Scientist: The target is a flagellar FlaF family protein from Alphaproteobacteria: MSTSSYSSIPAAGSPSHSEAWALIEAARRIAGALEKASSTDDLSLPAANRELRDAIRLNWRLWTIFQAELTLETNPIPMDMRRNMLTLCQFVDNHTILCMGELNPEKIKTLIDINRNIAQGLLEGLNNALEKSTEQTSKDPSKKVADPISGGTLNTNA

The starting minibinder is: MEEEELIEVLEEIKDFYKEMVKELKELKKKGKISDEELKDLIELFEAPVEAAIDFAKLALKKGQDPKSVIKILKKKQKERKKVIRRLLKRR

The two are predicted to dock like this:
């Protein structure tokens, strides 16, 4: 994920690309800590649980940042998608408190799934925009379009 | 001023978590949680206060209307109170 020579490609310095990787890394940390806590001897369990709470807390701060960014009027996200994402932020906020208080594996897996689904939608939106731009504007370089979020799969909270 | 109202909301949030910490200390006194659990749960309750302050600072710095920030903070806190009280009841 180092610097790219294509500044017009959303991957380099793009909020959507950076957000997707942050979500994936946070999910990886939670999943690893959850697996460790699930398979650890009793002597090591307190340390594993602390690592799990730390991973969950870091994810919580990430989603707080997303909520702050989504409330900005300059955010280019369509209104219905913005509303759905803000609802998800509220769900993650409440759900995280439950996870940290109880360390319930099934509830914690929900956080992992949310992160992975949102990251997948962000990355798929970038890929779809690139594919569409390549087919539509092969001879018109002035018509490049980057759409950071375009998938309906981002609405996972029902 | 709307800025004064925002400060009052943040203080109300802080006060709620101070009360929750008092309840945690009572649970520890009754032997229902350990010293380590008390420490972890106190840190859990400090995170929402820090997040509310960070959210307010970031949103205002980016030009968001203070009334909108207040509305979001109150909505978040209302839901958090429900979850927190459920957690403490189970103990």
């Amino acid at each position: 994920m180092s610097t790219s020579s294509y500044s017009s490609i959303p991957a380099a310095g793009s909020p959507s690309h950076s957000e997707a990787w942050a979500l994936i890394e946070a999910a990886r940390r939670i999943a690893g800590a959850l697996e460790k806590a699930s398979s650890t001897d009793d002597l090591s369990l307190p340390a594993a649980n602390r690592e799990l709470r730390d991973a969950i807390r870091l994810n919580w701060r990430l989603w707080t940042i997303f909520q702050a960014e989504l409330t900005l009027e300059t955010n280019p996200i369509p209104m219905d998608m913005r509303r759905n994402m803000l609802t998800l932020c509220q769900f993650v906020d409440n759900h995280t408190i439950l996870c940290m208080g109880e360390l319930n594996p099934e509830k914690i897996k929900t956080l992992i799934d949310i992160n992975r689904n949102i990251a997948q939608g962000l990355l798929e939106g970038l890929n779809n925009a690139l594919e569409k731009s390549t087919e539509q504007t092969s001879k018109d370089p002035s018509k490049k379009v980057a759409d950071p979020i375009s998938g309906g799969t981002l609405n996972t909270n029902a | 001023m709307e800025e004064e109202e925002l400060i009052e909301v943040l203080e109300e949030i802080k006060d709620f978590y101070k009360e929750m910490v008092k309840e945690l200390k009572e649970l520890k006194k009754k032997g229902k949680i350990s010293d380590e659990e008390l420490k972890d749960l106190i840190e859990l309750f400090e995170a929402p206060v820090e997040a509310a302050i960070d959210f307010a600072k970031l949103a205002l710095k980016k030009g968001q209307d203070p009334k909108s920030v207040i509305k979001i903070l109150k909505k978040k806190q209302k839901e958090r109170k429900k979850v927190i009280r459920r957690l403490l009841k189970r103990r």

Colleague: All structures and outcomes here are computer predictions, not measurements.

Scientist: The first trial is E79D/R90E, in the binder's third helix. E79 grazes target Q90 and N94, while R90 forms a salt bridge with target E102.

Colleague: The pair is computed to be neutral, so the starting design remains the baseline. D79 hydrogen-bonds to target Q90, and E90 loses steady contact. The bridge may be dispensable, or the new bond may compensate.

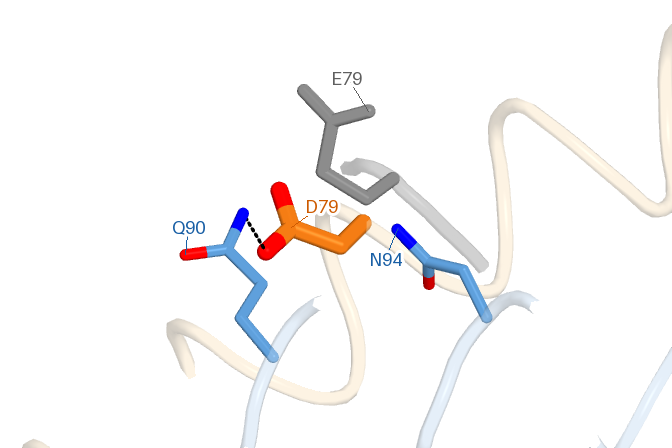
E79D beside target Q90 and N94, with the old side chain gray, the new orange and target residues blue. Throughout, dashed lines are the polar contacts of just the one model drawn; the text follows the consensus of the predictions, so the two can differ.

Scientist: What about A51Q/K76Q? A51, in the second helix, just reaches target T64. K76, in the third, hydrogen-bonds to target Q67 and pairs with D93.

Colleague: That is computed to be strongly favorable and becomes the baseline. Q51 packs against target W60 and T64 and hydrogen-bonds to T64, while Q76 bonds to Q67 and D93. Glutamine both donates and accepts hydrogen bonds, which probably suits this polar patch, though neither swap can be credited alone.

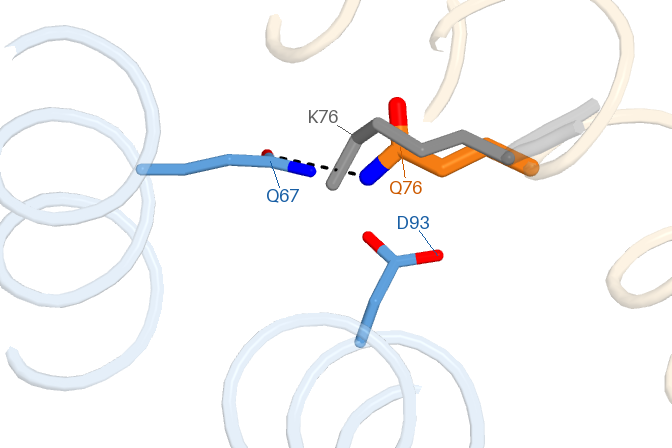
K76Q with target Q67 and D93.

Scientist: Next is I72P/L87F, in the third helix. I72 rests on target T71, and L87 on G101 and E102.

Colleague: The computed effect is strongly unfavorable. P72 still meets T71 and F87 keeps only G101, while the Q51 bond to target T64 and the Q76 bond to D93 vanish. Proline lacks a backbone NH and may distort the helix, although the bulkier phenylalanine could contribute.

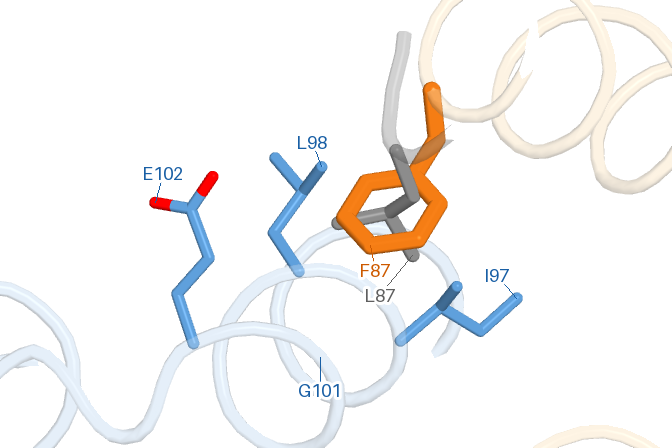
L87F with target I97, L98, G101 and E102.

Scientist: And D40Q/Q51I? D40, in the second helix, pairs with target R53, and Q51 contacts W60 and T64.

Colleague: Together they are computed to be unfavorable. Q40 merely packs on R53. I51 touches target W60, R61 and T64, but its side chain cannot hydrogen-bond. Extra packing apparently doesn't replace the lost polar interactions.

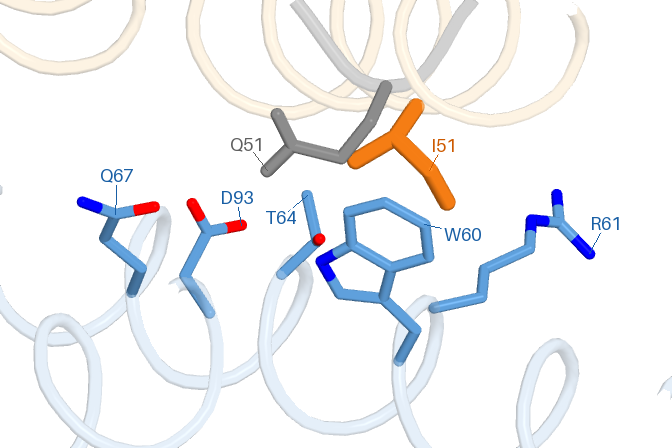
Q51I with target W60, R61, T64, Q67 and D93.

Scientist: What does Q64S/S68T do? Q64, in the loop before the third helix, hydrogen-bonds to target T71. S68, in that helix, has no steady partner.

Colleague: It is computed to be favorable, and both swaps join the baseline. S64 bonds to the backbone of target L72, and T68 brushes T71 and E73. Elsewhere, binder P48 reaches I97, Q51 bonds to Q67, and R86 pairs with E102. A shorter loop side chain may let the helices settle better.

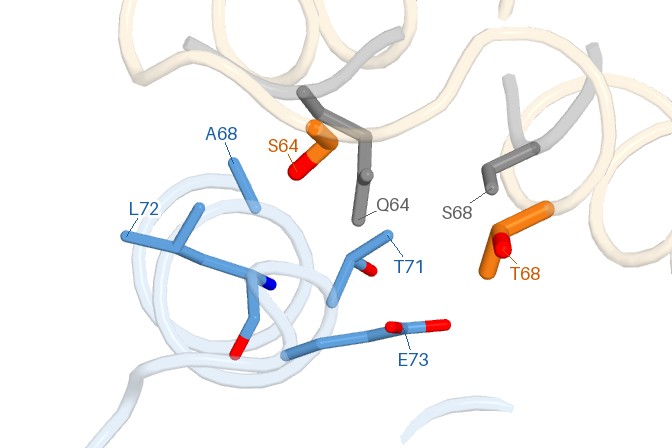
Q64S/S68T with target A68, T71, L72 and E73.

Scientist: Then L10F/K57E, in the first and second helices. Neither original residue steadily touches the target.

Colleague: No real change is computed, and the baseline stays. The replacements make no steady contact either, which probably explains why a ring and a charge reversal are tolerated.

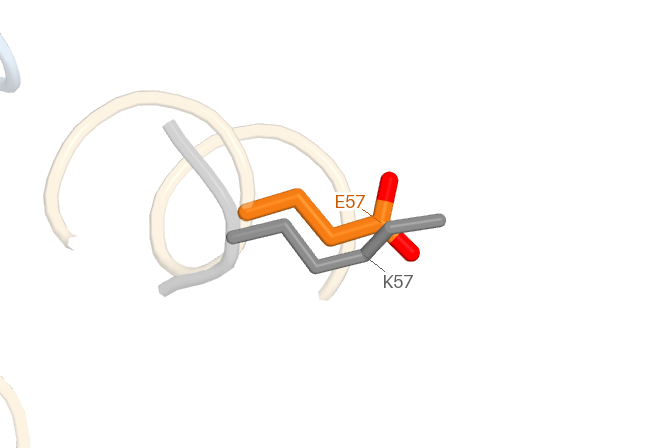
K57E, with no target residue close enough to draw.

Scientist: How about S64D/R86Q? S64 bonds to target L72's backbone. R86, in the third helix, packs on L98 and pairs with E102, near the like-charged K107.

Colleague: This trial is computed to be unfavorable. D64 keeps the backbone bond, Q86 only skims L98 and E102, and binder Q51 loses target Q67. The lost bridge could matter, as could placing an acid near target E69 and E73.

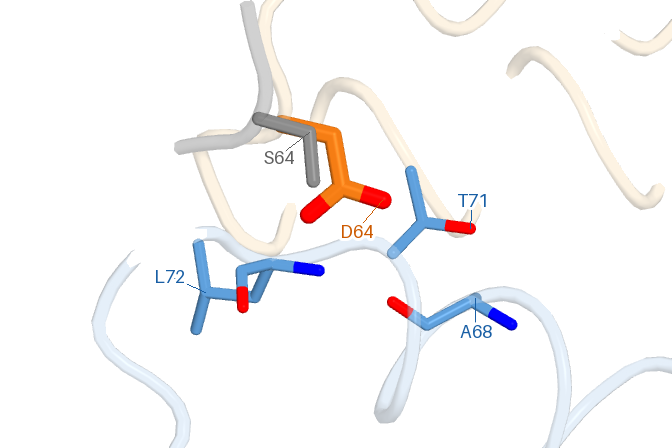
S64D with target A68, T71 and L72.

Scientist: Take Q51D/A59Y, in the second helix. Q51 packs on target W60 and bonds to T64 and Q67, while A59 sits against A68.

Colleague: The prediction is strongly unfavorable. D51 gives up those contacts for a salt bridge with target R57. Y59 reaches A68, E69 and L72, but binder P48, F55 and L58 each lose a contact. Aspartate may be too short to do glutamine's job, and tyrosine may crowd a snug spot.

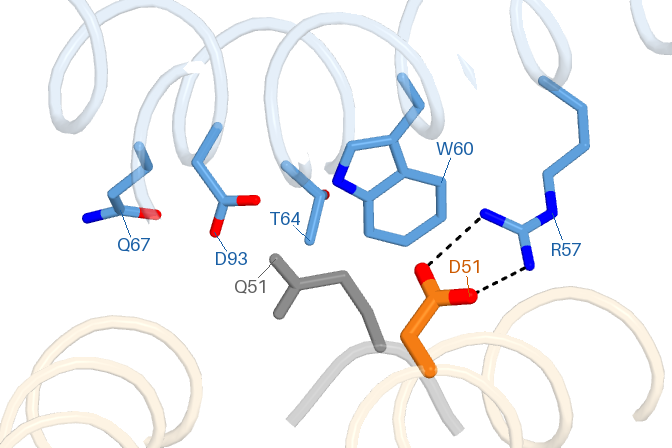
Q51D with target R57, W60, T64, Q67 and D93.

Scientist: What of F55Q/R80H? F55, in the second helix, covers target Q67, A68 and T71. R80, in the third, pairs with D93 and packs on I97.

Colleague: An unfavorable effect is computed. Q55 touches T64 and Q67 but leaves A68 and T71. H80 packs on W60, D93 and I97 and hydrogen-bonds to D93. Since position 80 stays engaged, the missing flat ring at 55 is the likelier cause.

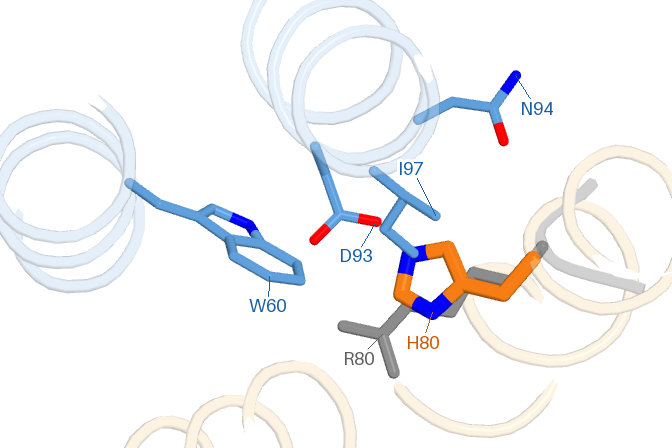
R80H with target W60, D93, N94 and I97.

Scientist: And F55W/L58N? F55 has those same partners, and L58, a helical turn along, rests on target I65.

Colleague: These swaps are computed to be unfavorable. W55 bonds to target T64's backbone and keeps Q67 and A68 but leaves T71. N58 gives up I65 and barely reaches A68. Either the larger ring fits poorly or the lost hydrophobic contact matters, perhaps both.

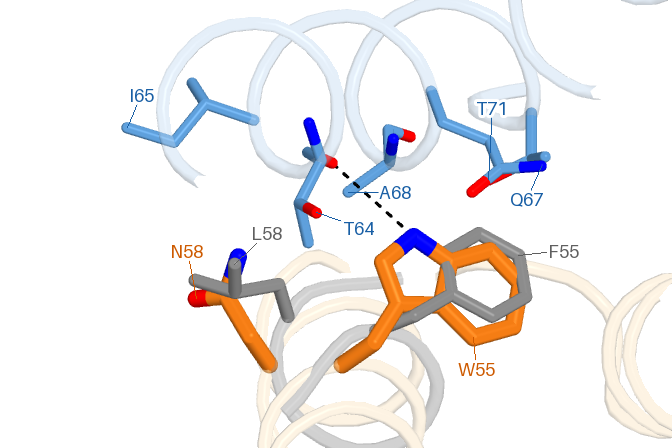
F55W/L58N with target T64, I65, Q67, A68 and T71.

Scientist: Consider Q76R/R80K. Q76 bonds to target Q67 and lies against D93, and R80 contacts D93 and I97.

Colleague: The combination is computed to be unfavorable, although both new residues form salt bridges with D93. Binder Q51 loses its bond to target Q67. Two neighboring positive charges may crowd one acid, but the contacts don't settle it.

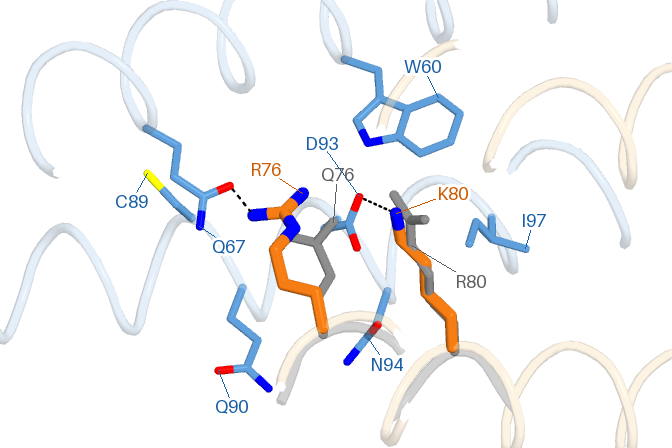
Q76R/R80K with target W60, Q67, C89, Q90, D93, N94 and I97.

Scientist: What happens with L44K/P48K, in the second helix? L44 packs on target M100, and P48 on W60 and I97.

Colleague: The result is computed to be strongly unfavorable. K44 touches I97 and M100, and K48 keeps proline's partners while pairing with D93. However, binder R80 and V83 lose I97, and R86 loses L98. A long, charged side chain may push the third helix off this hydrophobic patch.

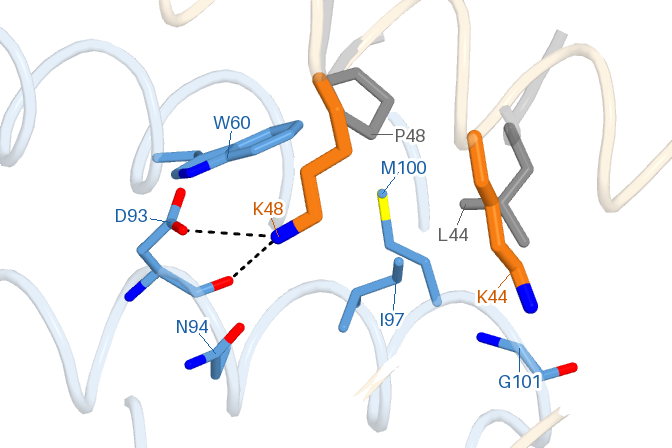
L44K/P48K with target W60, D93, N94, I97, M100 and G101.

Scientist: Now R80Q/R86Q. These arginines pair with target D93 and E102 and pack on I97 and L98, respectively.

Colleague: The computed effect is neutral, leaving the baseline in place. Q80 keeps I97, Q86 disengages, and binder D40 and E50 gain bridges to target R53 and R61. Neither arginine seems essential, which points toward S64D as the problem in its earlier pairing with R86Q.

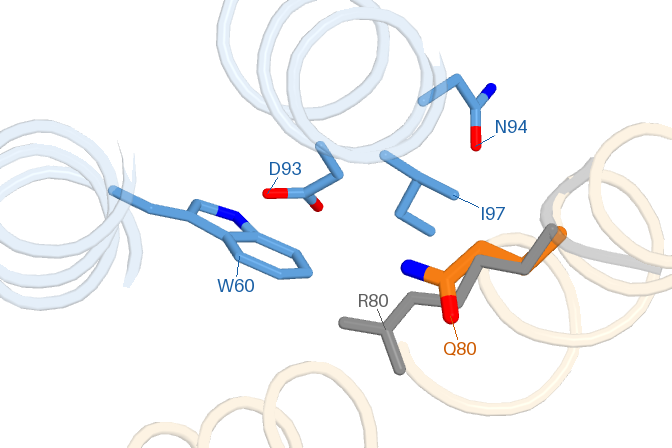
R80Q with target W60, D93, N94 and I97.

Scientist: How does T68H/Q76T fare? T68 brushes target T71 and E73, and Q76 contacts Q67 and D93.

Colleague: It is computed to make little difference and isn't kept. H68 hydrogen-bonds to E73, and T76 bonds to target Q90 instead. These new bonds may offset the lost contacts.

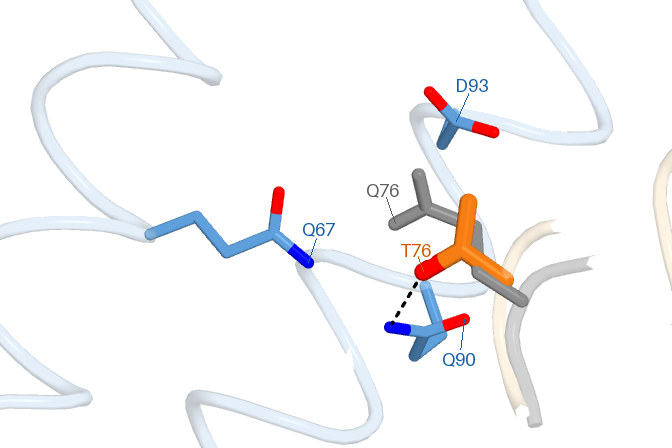
Q76T with target Q67, Q90 and D93.

Scientist: And F55Y/E79N? F55 covers target Q67, A68 and T71, while E79 grazes N94.

Colleague: This pair is computed to be about even with the baseline, which stays. Y55 preserves all three contacts and adds a hydrogen bond to T71, while N79 remains peripheral. That suggests the six-membered ring matters more than the hydroxyl.

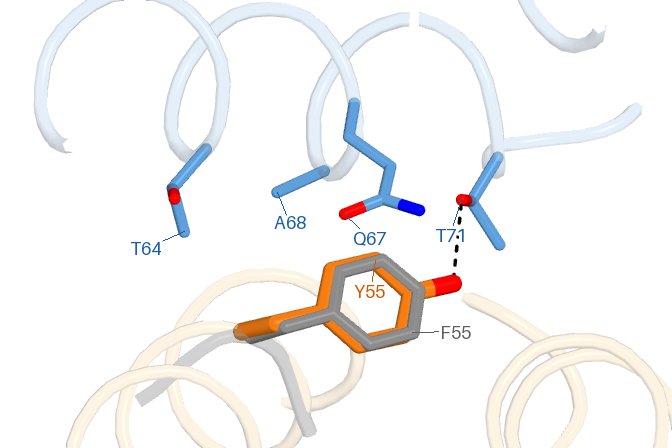
F55Y with target T64, Q67, A68 and T71.

Scientist: What about R80E/R86K? The arginines again start out paired with target D93 and E102.

Colleague: No appreciable change is computed, so neither swap is retained. E80 sits near the like-charged D93 yet still packs on I97, and K86 has no steady partner. Packing may count for more than charge at 80, though bridges gained by binder D40 and E50 could compensate.

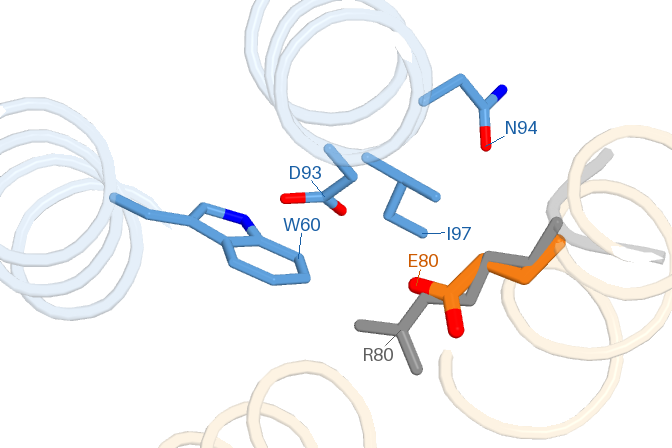
R80E with target W60, D93, N94 and I97.

Scientist: Then L44K/R90L. L44 rests on target M100, and R90 pairs with E102.

Colleague: The trial is computed to be neutral, and the baseline holds. K44 lies along target I97, L98 and M100 and bonds to M100's backbone, while L90 loses contact. Lysine is tolerated at 44 here, making P48K the likelier source of the earlier large loss.

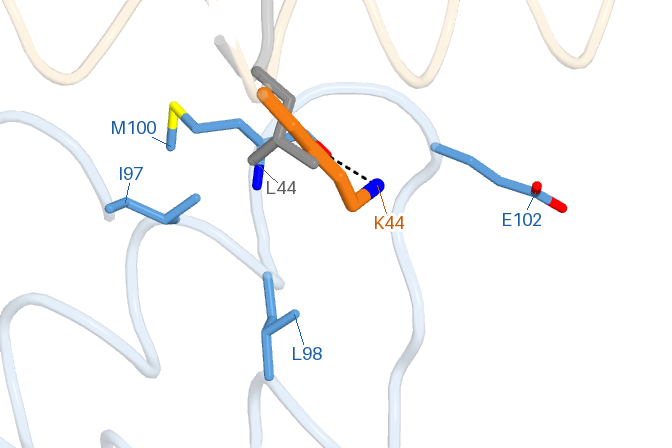
L44K with target I97, L98, M100 and E102, the old binder overlaid on the new pose.

Scientist: Which design is best overall, and what does this target want?

Colleague: The best carries A51Q/Q64S/S68T/K76Q and is computed to be far more favorable than the start, with a confidently predicted interface: MEEEELIEVLEEIKDFYKEMVKELKELKKKGKISDEELKDLIELFEAPVEQAIDFAKLALKKGSDPKTVIKILKKQQKERKKVIRRLLKRR

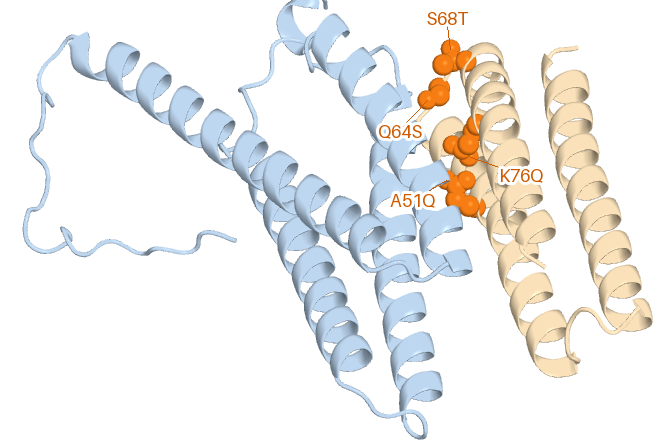
The final complex, with the target pale blue, the binder pale orange and changed side chains as orange spheres.

Colleague: The predictions favor nonpolar packing around a few neutral hydrogen bonds, though paired swaps make individual roles tentative. Binder A47 and P48 cover target W60, L58 meets I65, A59 meets A68, and V83 lies on I97 and L98. They favor glutamine at binder 51 for target T64 and Q67, phenylalanine or tyrosine at 55, serine at 64, and an uncharged polar residue at 76. Binder 80 tolerates varied charge while packing on target I97, and the salt bridges from 86 and 90 look optional.

The swaps to avoid, judging by the unfavorable pairs, include lysine at binder 48, isoleucine or aspartate at 51, glutamine at 55, asparagine at 58, a bulky ring at 59, aspartate at 64 and proline at 72. New salt bridges are not predicted to make up for disturbed packing.